Substitutions in a minibinder against a PadR family regulator

The target is a PadR family transcriptional regulator from Actinomycetota.

Target sequence: MSKEQDAARLRRGVVELAVLALLHERPRYGQQLVEDLSQRPALALSAGTVYPLVSRLLKNGLIASTWQESPVGPPRKYYRLTSEGSRALAEMTRAWNALRTDVDALVKETP

Starting binder sequence: SEALRAVRREAKRVARRLLRERGVSSQREKIRVLEENEDEIRDEVRAFLRRRGFALTDDLEGQFYDILNQVPFLL

This is the structural model for those sequences.
Amino acid sequence: MSKEQDAARLRRGVVELAVLALLHERPRYGQQLVEDLSQRPALALSAGTVYPLVSRLLKNGLIASTWQESPVGPPRKYYRLTSEGSRALAEMTRAWNALRTDVDALVKETP
Amino acid sequence: SEALRAVRREAKRVARRLLRERGVSSQREKIRVLEENEDEIRDEVRAFLRRRGFALTDDLEGQFYDILNQVPFLL
Repeated sequence: MSKEQDAARLRRGVVELAVLALLHERPRYGQQLVEDLSQRPALALSAGTVYPLVSRLLKNGLIASTWQESPVGPPRKYYRLTSEGSRALAEMTRAWNALRTDVDALVKETP
Repeated sequence: SEALRAVRREAKRVARRLLRERGVSSQREKIRVLEENEDEIRDEVRAFLRRRGFALTDDLEGQFYDILNQVPFLL
């Protein structure tokens, strides 16, 4: 099994958290999300993963979109957290930290 | 690249045709209709690319969403 396939399996569990965390920092349009995530080697998420996730987060009410003017073309669709999205991020962050602590303890015993 | 231009052109074409078929003219309605039919439009673009020997790669997927979000303001 390739290193990329192993990383992809692990990433599937944290992709939503990563997107919500970036949108917590500031609103972003879709290509910005993809660019910011792709520059992090362990995440390296693609448009093919990010855009369907964004669509699902919109439908679930965790994020919302707004249109902002662009000096070089038509308005861009920016995504931002809703109140529900902010609460979900906080809950997921706590769950992630707890999971990370437990998994770290287990894997340091691995030969 | 040729595939990138094909996705951009086809996404606009399919979106414009759908908007004409639905008779929508306001930007608010265009945005709503395209968002509601996102999957159908993507499937049609994917089929077009397959017929021309292209696969819908991750980069092409991003171009599709970028164009689809811009269409209400480009028409």

All structures and binding changes here are a model's predictions, and none has been measured.

The first step is N37D, in the binder's helix 2. Per the model, binding moves upward. The starting design cannot be placed on the target with confidence, whereas this variant can. Asp37 itself has no lasting contact with the target, so any help is presumably indirect, perhaps through the added negative charge. The variant becomes the incumbent, the design to beat.

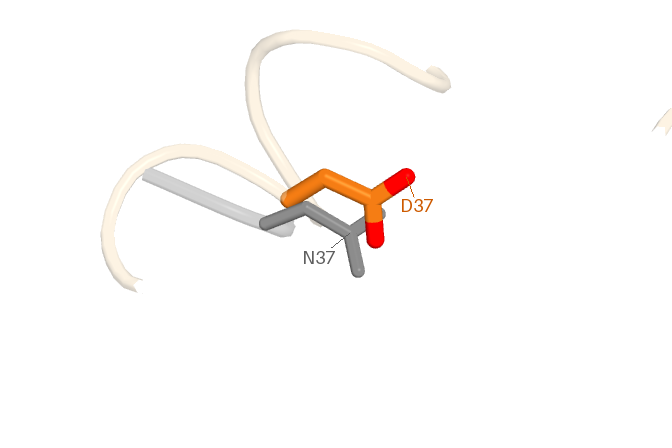
N37D, with the old binder laid onto the new pose and no target residue near enough to draw; close-ups show old side chains in gray, new ones in orange and target residues in blue. Here and below, any dashes link polar atoms that lie close in one sampled model; the text counts only contacts that most of the models share.

Next come R42T in helix 2 and N69M in helix 3. The predicted verdict is strongly unfavorable. In the incumbent, Arg42 has no stable contact, while Asn69 packs against the target's Lys77 and hydrogen bonds to its Tyr79. Methionine is a poor substitute for that polar group, which may be why the model no longer settles on a pose, but R42T could matter as well. Neither is kept.

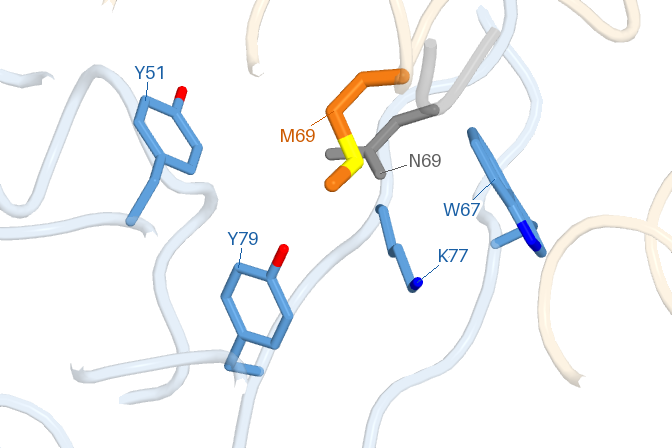
N69M beside the target's Tyr51, Trp67, Lys77 and Tyr79.

Step three combines E61K, Y65G and Q70R, all in helix 3. For predicted binding, the set is severely detrimental. In the incumbent, Glu61 grazes the target's Ala47 and Gly48, Tyr65 rests on its Tyr51, and Gln70 lies against its Pro74. The variant has no reliable placement. Glycine removes an aromatic ring and tends to destabilize a helix, and the other two substitutions add positive charge near a surface already carrying lysine and arginine. Any of these could contribute, and all are dropped.

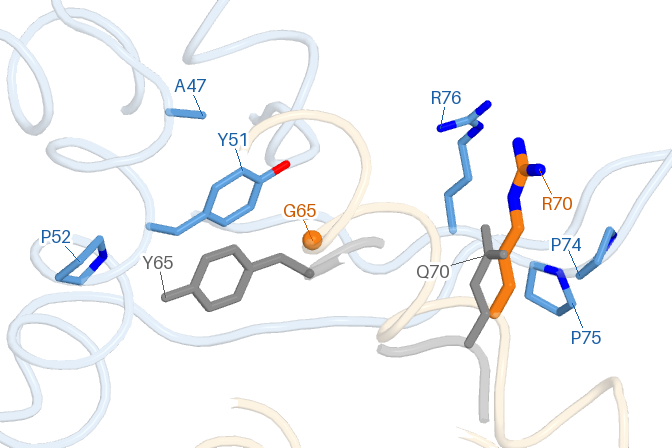
Q70R and Y65G with the target's Ala47, Tyr51, Pro52, Pro74, Pro75 and Arg76.

Step four pairs E38D in helix 2 with N69E in helix 3. In silico, this should raise affinity. The binder's Glu38 only brushed the target's Lys77, but the shorter Asp38 hydrogen bonds to the target's Ser55 and forms a salt bridge with its Lys59. Glu69 retains the packing on Lys77 and the bond to Tyr79, now with a charge that complements the lysine. The binder's Tyr65 also gains packing on the target's Gly48. The new bonds at position 38 are a tempting explanation, though the two substitutions are not tested apart. Both carry forward.

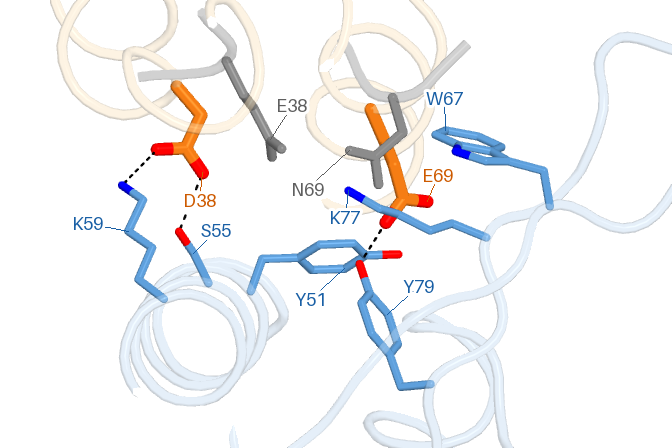
N69E and E38D among the target's Tyr51, Ser55, Lys59, Trp67, Lys77 and Tyr79.

Incorporating E61K alone, in step five, is expected to reduce affinity. Glu61 lightly touches the target's Ala47 and Gly48, and Lys61 grazes only Ala47. So small a change in contact explains little, and the charge reversal seems a likelier cause, given the basic residues on this face of the target. The incumbent keeps Glu61.

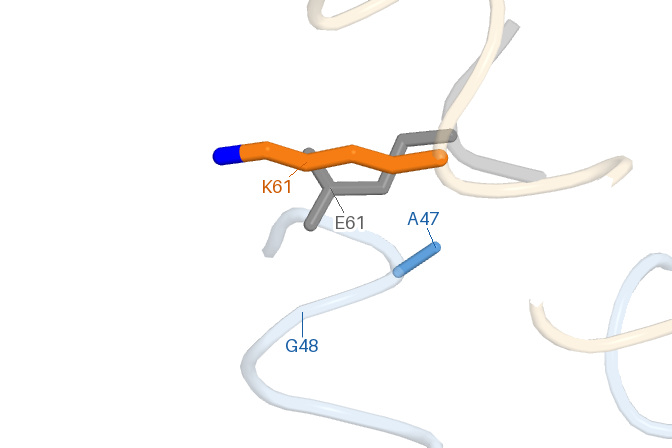
E61K next to the target's Ala47 and Gly48.

Step six makes Y65V, D66N and E69M in helix 3. Per the model, binding falls far below the incumbent's. The binder's Tyr65 had covered the target's Ala47, Gly48, Tyr51 and Pro52, Asp66 had hydrogen bonded to Tyr51, and Glu69 had engaged Lys77 and Tyr79. No convincing pose remains. Valine is probably too small to cover the same patch, and the other substitutions remove two negative charges, so the loss cannot be pinned on one position. The set is discarded.

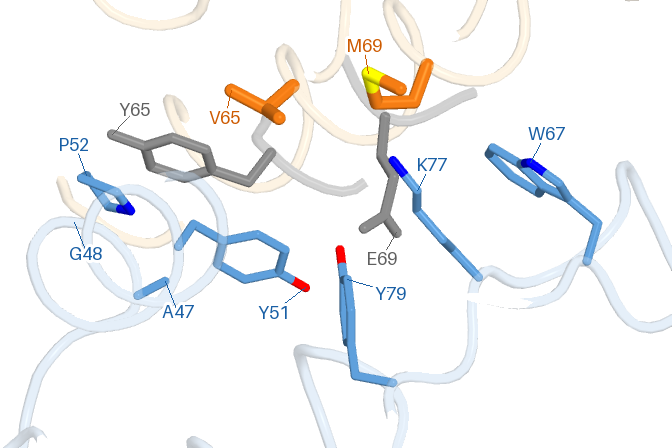
Y65V and E69M laid onto the earlier design's pose, with the target's Ala47, Gly48, Tyr51, Pro52, Trp67, Lys77 and Tyr79.

Looking at step seven, E35D in helix 2 with E69A in helix 3, the computed verdict is sharply unfavorable. Both original glutamates pack on the target's Lys77, with Glu35 adding a salt bridge to it and Glu69 bonding to Tyr79. Aspartate keeps the charge but has less reach, and alanine has no polar group to offer. Disturbing both partners of the lysine at once may be why the model cannot place this variant confidently. Both glutamates stay.

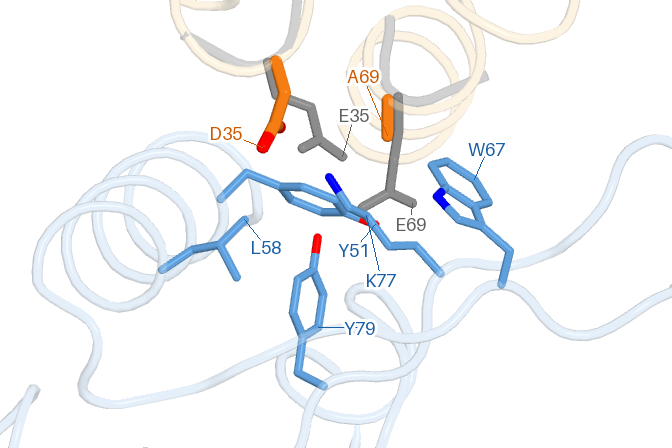
E35D and E69A laid onto the earlier design's pose, with the target's Tyr51, Leu58, Trp67, Lys77 and Tyr79.

Step eight brings E36Q in helix 2 and D66E in helix 3. For binding to the target, the pair is predicted to be beneficial. Asp66 had hydrogen bonded to the target's Tyr51, whereas Glu66, one methylene longer, forms a salt bridge with the target's Arg76. At binder position 36, a backbone hydrogen bond to the target's Lys59 fades to a slight touch. The salt bridge looks like the more plausible source of the gain, although this step cannot separate the two. Both join the incumbent.

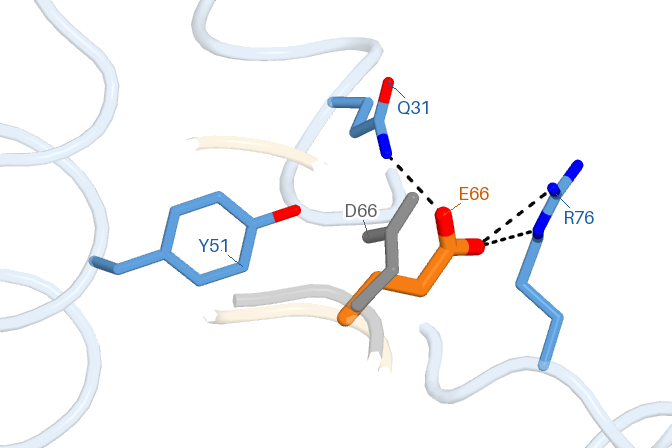
D66E with the target's Gln31, Tyr51 and Arg76.

Step nine is E35Y, in helix 2. In silico, it should lower affinity a great deal. Glu35 packs along the target's Lys77 and pairs with its charge, and with tyrosine there the binding mode becomes uncertain. A bulky, neutral ring cannot make the salt bridge and may not fit. Together with step seven, this suggests a need for both the charge and the length of glutamate, and Glu35 is retained.

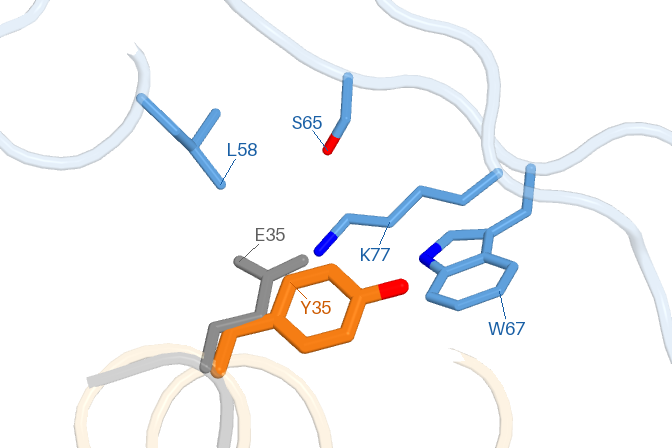
E35Y laid onto the earlier design's pose, with the target's Leu58, Ser65, Trp67 and Lys77.

Step ten introduces A3V in helix 1, I41L in helix 2 and D59E in helix 3. Incorporating them is predicted to boost affinity. None of these binder positions holds a contact with the target before or after, so the contacts do not explain the gain. Leucine and glutamate generally suit helices better than isoleucine and aspartate, but a steadier fold is only a guess. All three carry forward.

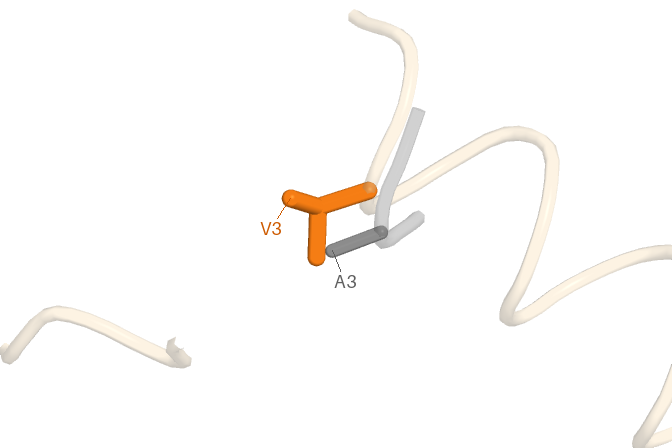
A3V, with no target residue close enough to be drawn.

Step eleven takes Q36E and R52E in helix 2, plus L75I at the binder's C-terminus. Per the model, binding moves neither up nor down to any clear degree. In the current incumbent, Gln36 makes a backbone hydrogen bond to the target's Lys59, and Glu36 does the same. Binder positions 52 and 75 stay clear of the interface. Extra negative charge is apparently not useful just anywhere, and the incumbent stands.

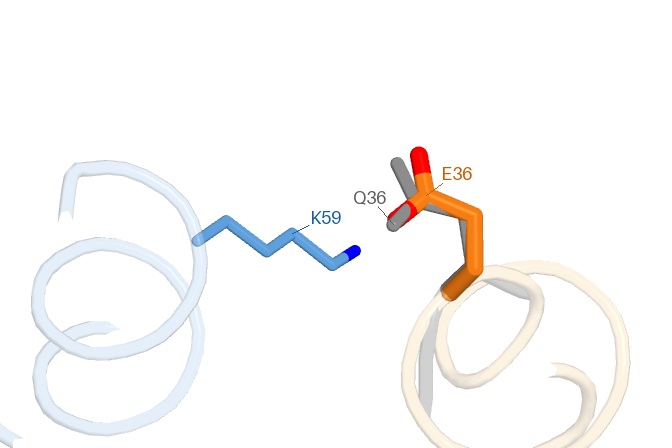
Q36E beside the target's Lys59.

Looking at step twelve, L18I in helix 1 with A55S in a binder loop, the predicted verdict is neutral. Neither position has a persistent target contact with either side chain, which fits modest changes away from the binding surface having little effect. They are not adopted.

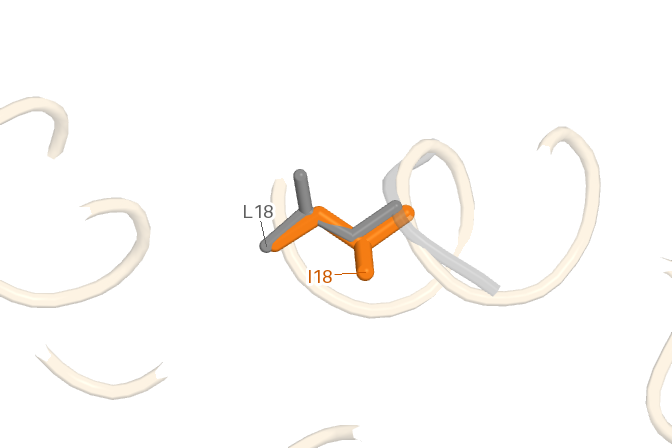
L18I, with no target residue within drawing range.

Step thirteen is R42K, in helix 2. For modelled binding, it is strongly detrimental. Arg42 only skims the target's Pro52, and Lys42 has no regular contact, but the effects spread. The binder loses Glu35's packing on the target's Lys77, Gln36's backbone bond to Lys59 and Asp38's bond to Ser55. A new salt bridge from the binder's Asp39 to Lys59, and packing of its Glu61 on the target's Gly48, do not compensate. Arginine may help position helix 2 in a way that charge alone cannot, and it stays.

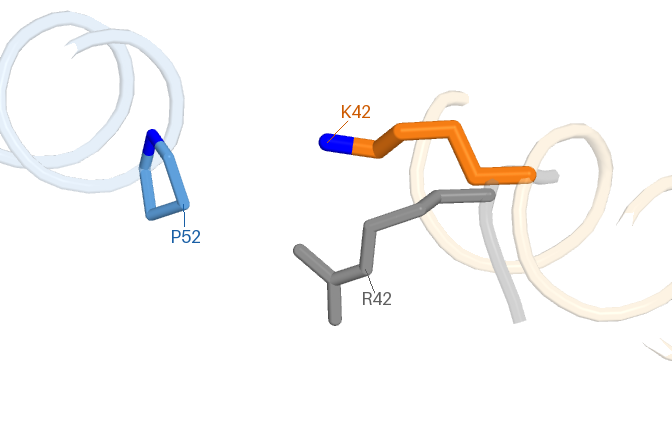
R42K near the target's Pro52.

Step fourteen makes E66D and Q70H in helix 3. In silico, they should lower affinity. Glu66 hydrogen bonds to the target's Gln31 and pairs with its Arg76, while Asp66 holds neither, presumably for lack of reach. His70 preserves Gln70's packing on the target's Pro74 and its bond to the backbone of Pro75, and adds packing on Trp67. Elsewhere, the binder's Glu35 gains a bond to the target's Ser65 and its Asp39 a salt bridge with Lys59, while its Leu74 leaves Pro74. The shorter acid is the likelier cause, in line with step eight, though histidine is not tested alone. Both are set aside.

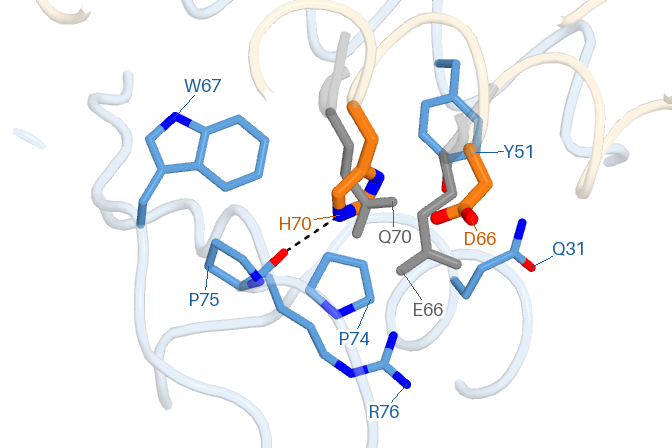
Q70H and E66D with the target's Gln31, Tyr51, Trp67, Pro74, Pro75 and Arg76.

Incorporating R42Y in helix 2 and Y65Q in helix 3, as step fifteen does, is expected to reduce affinity steeply. The binder adopts a different pose, with Tyr42 hydrogen bonded to the target's Lys77 and Gln65 to its Tyr79. These replace Arg42's light touch on the target's Pro52 and Tyr65's broad packing over Ala47, Gly48, Tyr51 and Pro52. The new bonds seem a poor trade for that aromatic coverage, but replacing Arg42 was costly on its own in step thirteen. The incumbent is unchanged.

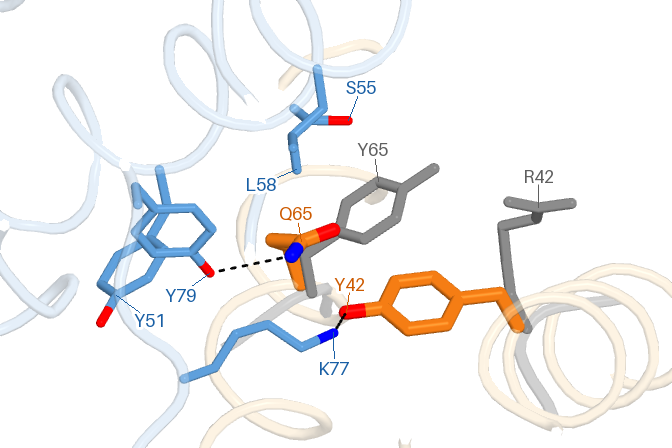
Y65Q and R42Y, with the old binder laid onto the new pose and the target's Tyr51, Ser55, Leu58, Lys77 and Tyr79 drawn.

Step sixteen is Q36E by itself. Per the model, binding stays about level with the incumbent's. The hydrogen bond to the target's Lys59 persists, as one might expect of a backbone contact. This near equivalence suggests that the gain in step eight came mainly from D66E. Gln36 remains.

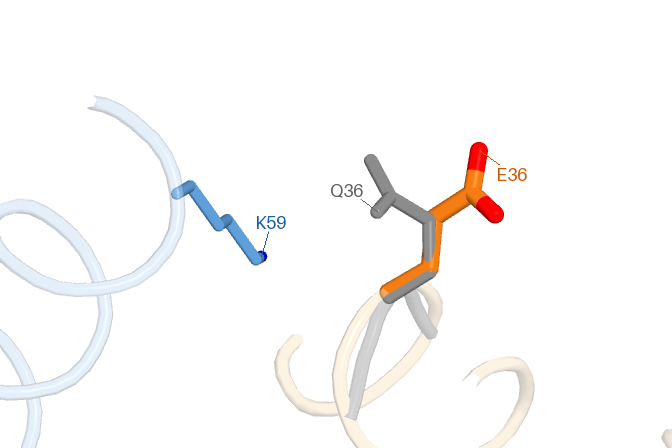
Q36E and the target's Lys59.

Looking at step seventeen, I31L in helix 2 with F73L in helix 3, the computed verdict is unfavorable. Binder residue 31 grazes the target's Trp67 either way, and Leu73 packs on Trp67 and Pro75 as Phe73 does. The binder's Glu35 gains packing on the target's Leu58 and a bond to its Ser65, but Glu66 loses its bond to the target's Gln31 and Leu74 comes off the target's Pro74. A flat ring may seat this end of helix 3 better than leucine does, though I31L could share the responsibility. Neither is kept.

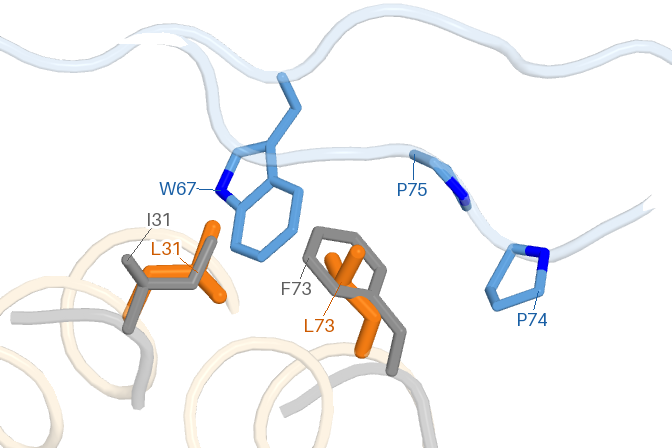
F73L and I31L with the target's Trp67, Pro74 and Pro75.

The best design overall is the one from step ten, carrying A3V, E36Q, N37D, E38D, I41L, D59E, D66E and N69E. It is predicted to bind far better than the start, with a confidently modelled interface.

Final binder sequence: SEVLRAVRREAKRVARRLLRERGVSSQREKIRVLEQDDDELRDEVRAFLRRRGFALTDELEGQFYEILEQVPFLL

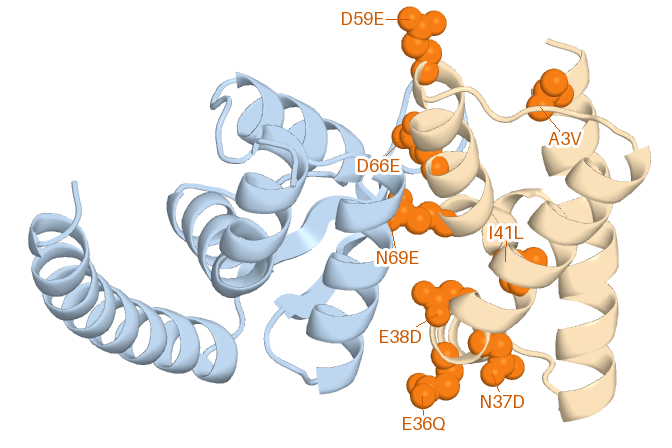
The whole final complex, with the target in pale blue, the binder in pale orange and side chains that differ from the start as orange spheres.

Against this target, the predictions favor well-placed acidic side chains on binder helices 2 and 3. Glu35 pairs with the target's Lys77, and Asp38 engages Ser55 and Lys59. Glu66 reaches Gln31 and Arg76, while Glu69 packs on Tyr51 and Lys77 and bonds to Tyr79. Length appears to matter along with charge, with glutamate preferred at 35 and 66 and aspartate at 38, although those comparisons all involve other substitutions.

The favored design also has aromatic rings at binder positions 65 and 73, with Tyr65 over the target's Ala47, Gly48, Tyr51 and Pro52, and Phe73 against its Trp67 and Pro75. The binder's Gln70 and Leu74 lie on the target's Pro74, Gln70 also bonds to the backbone of Pro75, and Glu61 rests on Ala47. Binder position 36 works through its backbone and accepts glutamine or glutamate. Asp37 and Arg42 are worth keeping despite having little or no direct contact.

The clearest things to avoid, each predicted to hurt on its own, are tyrosine at binder position 35 and lysine at 42 or 61. With less certainty, the predictions also argue against removing the ring at 65 or 73, shortening the acid at 35 or 66, and putting a nonpolar side chain at 69.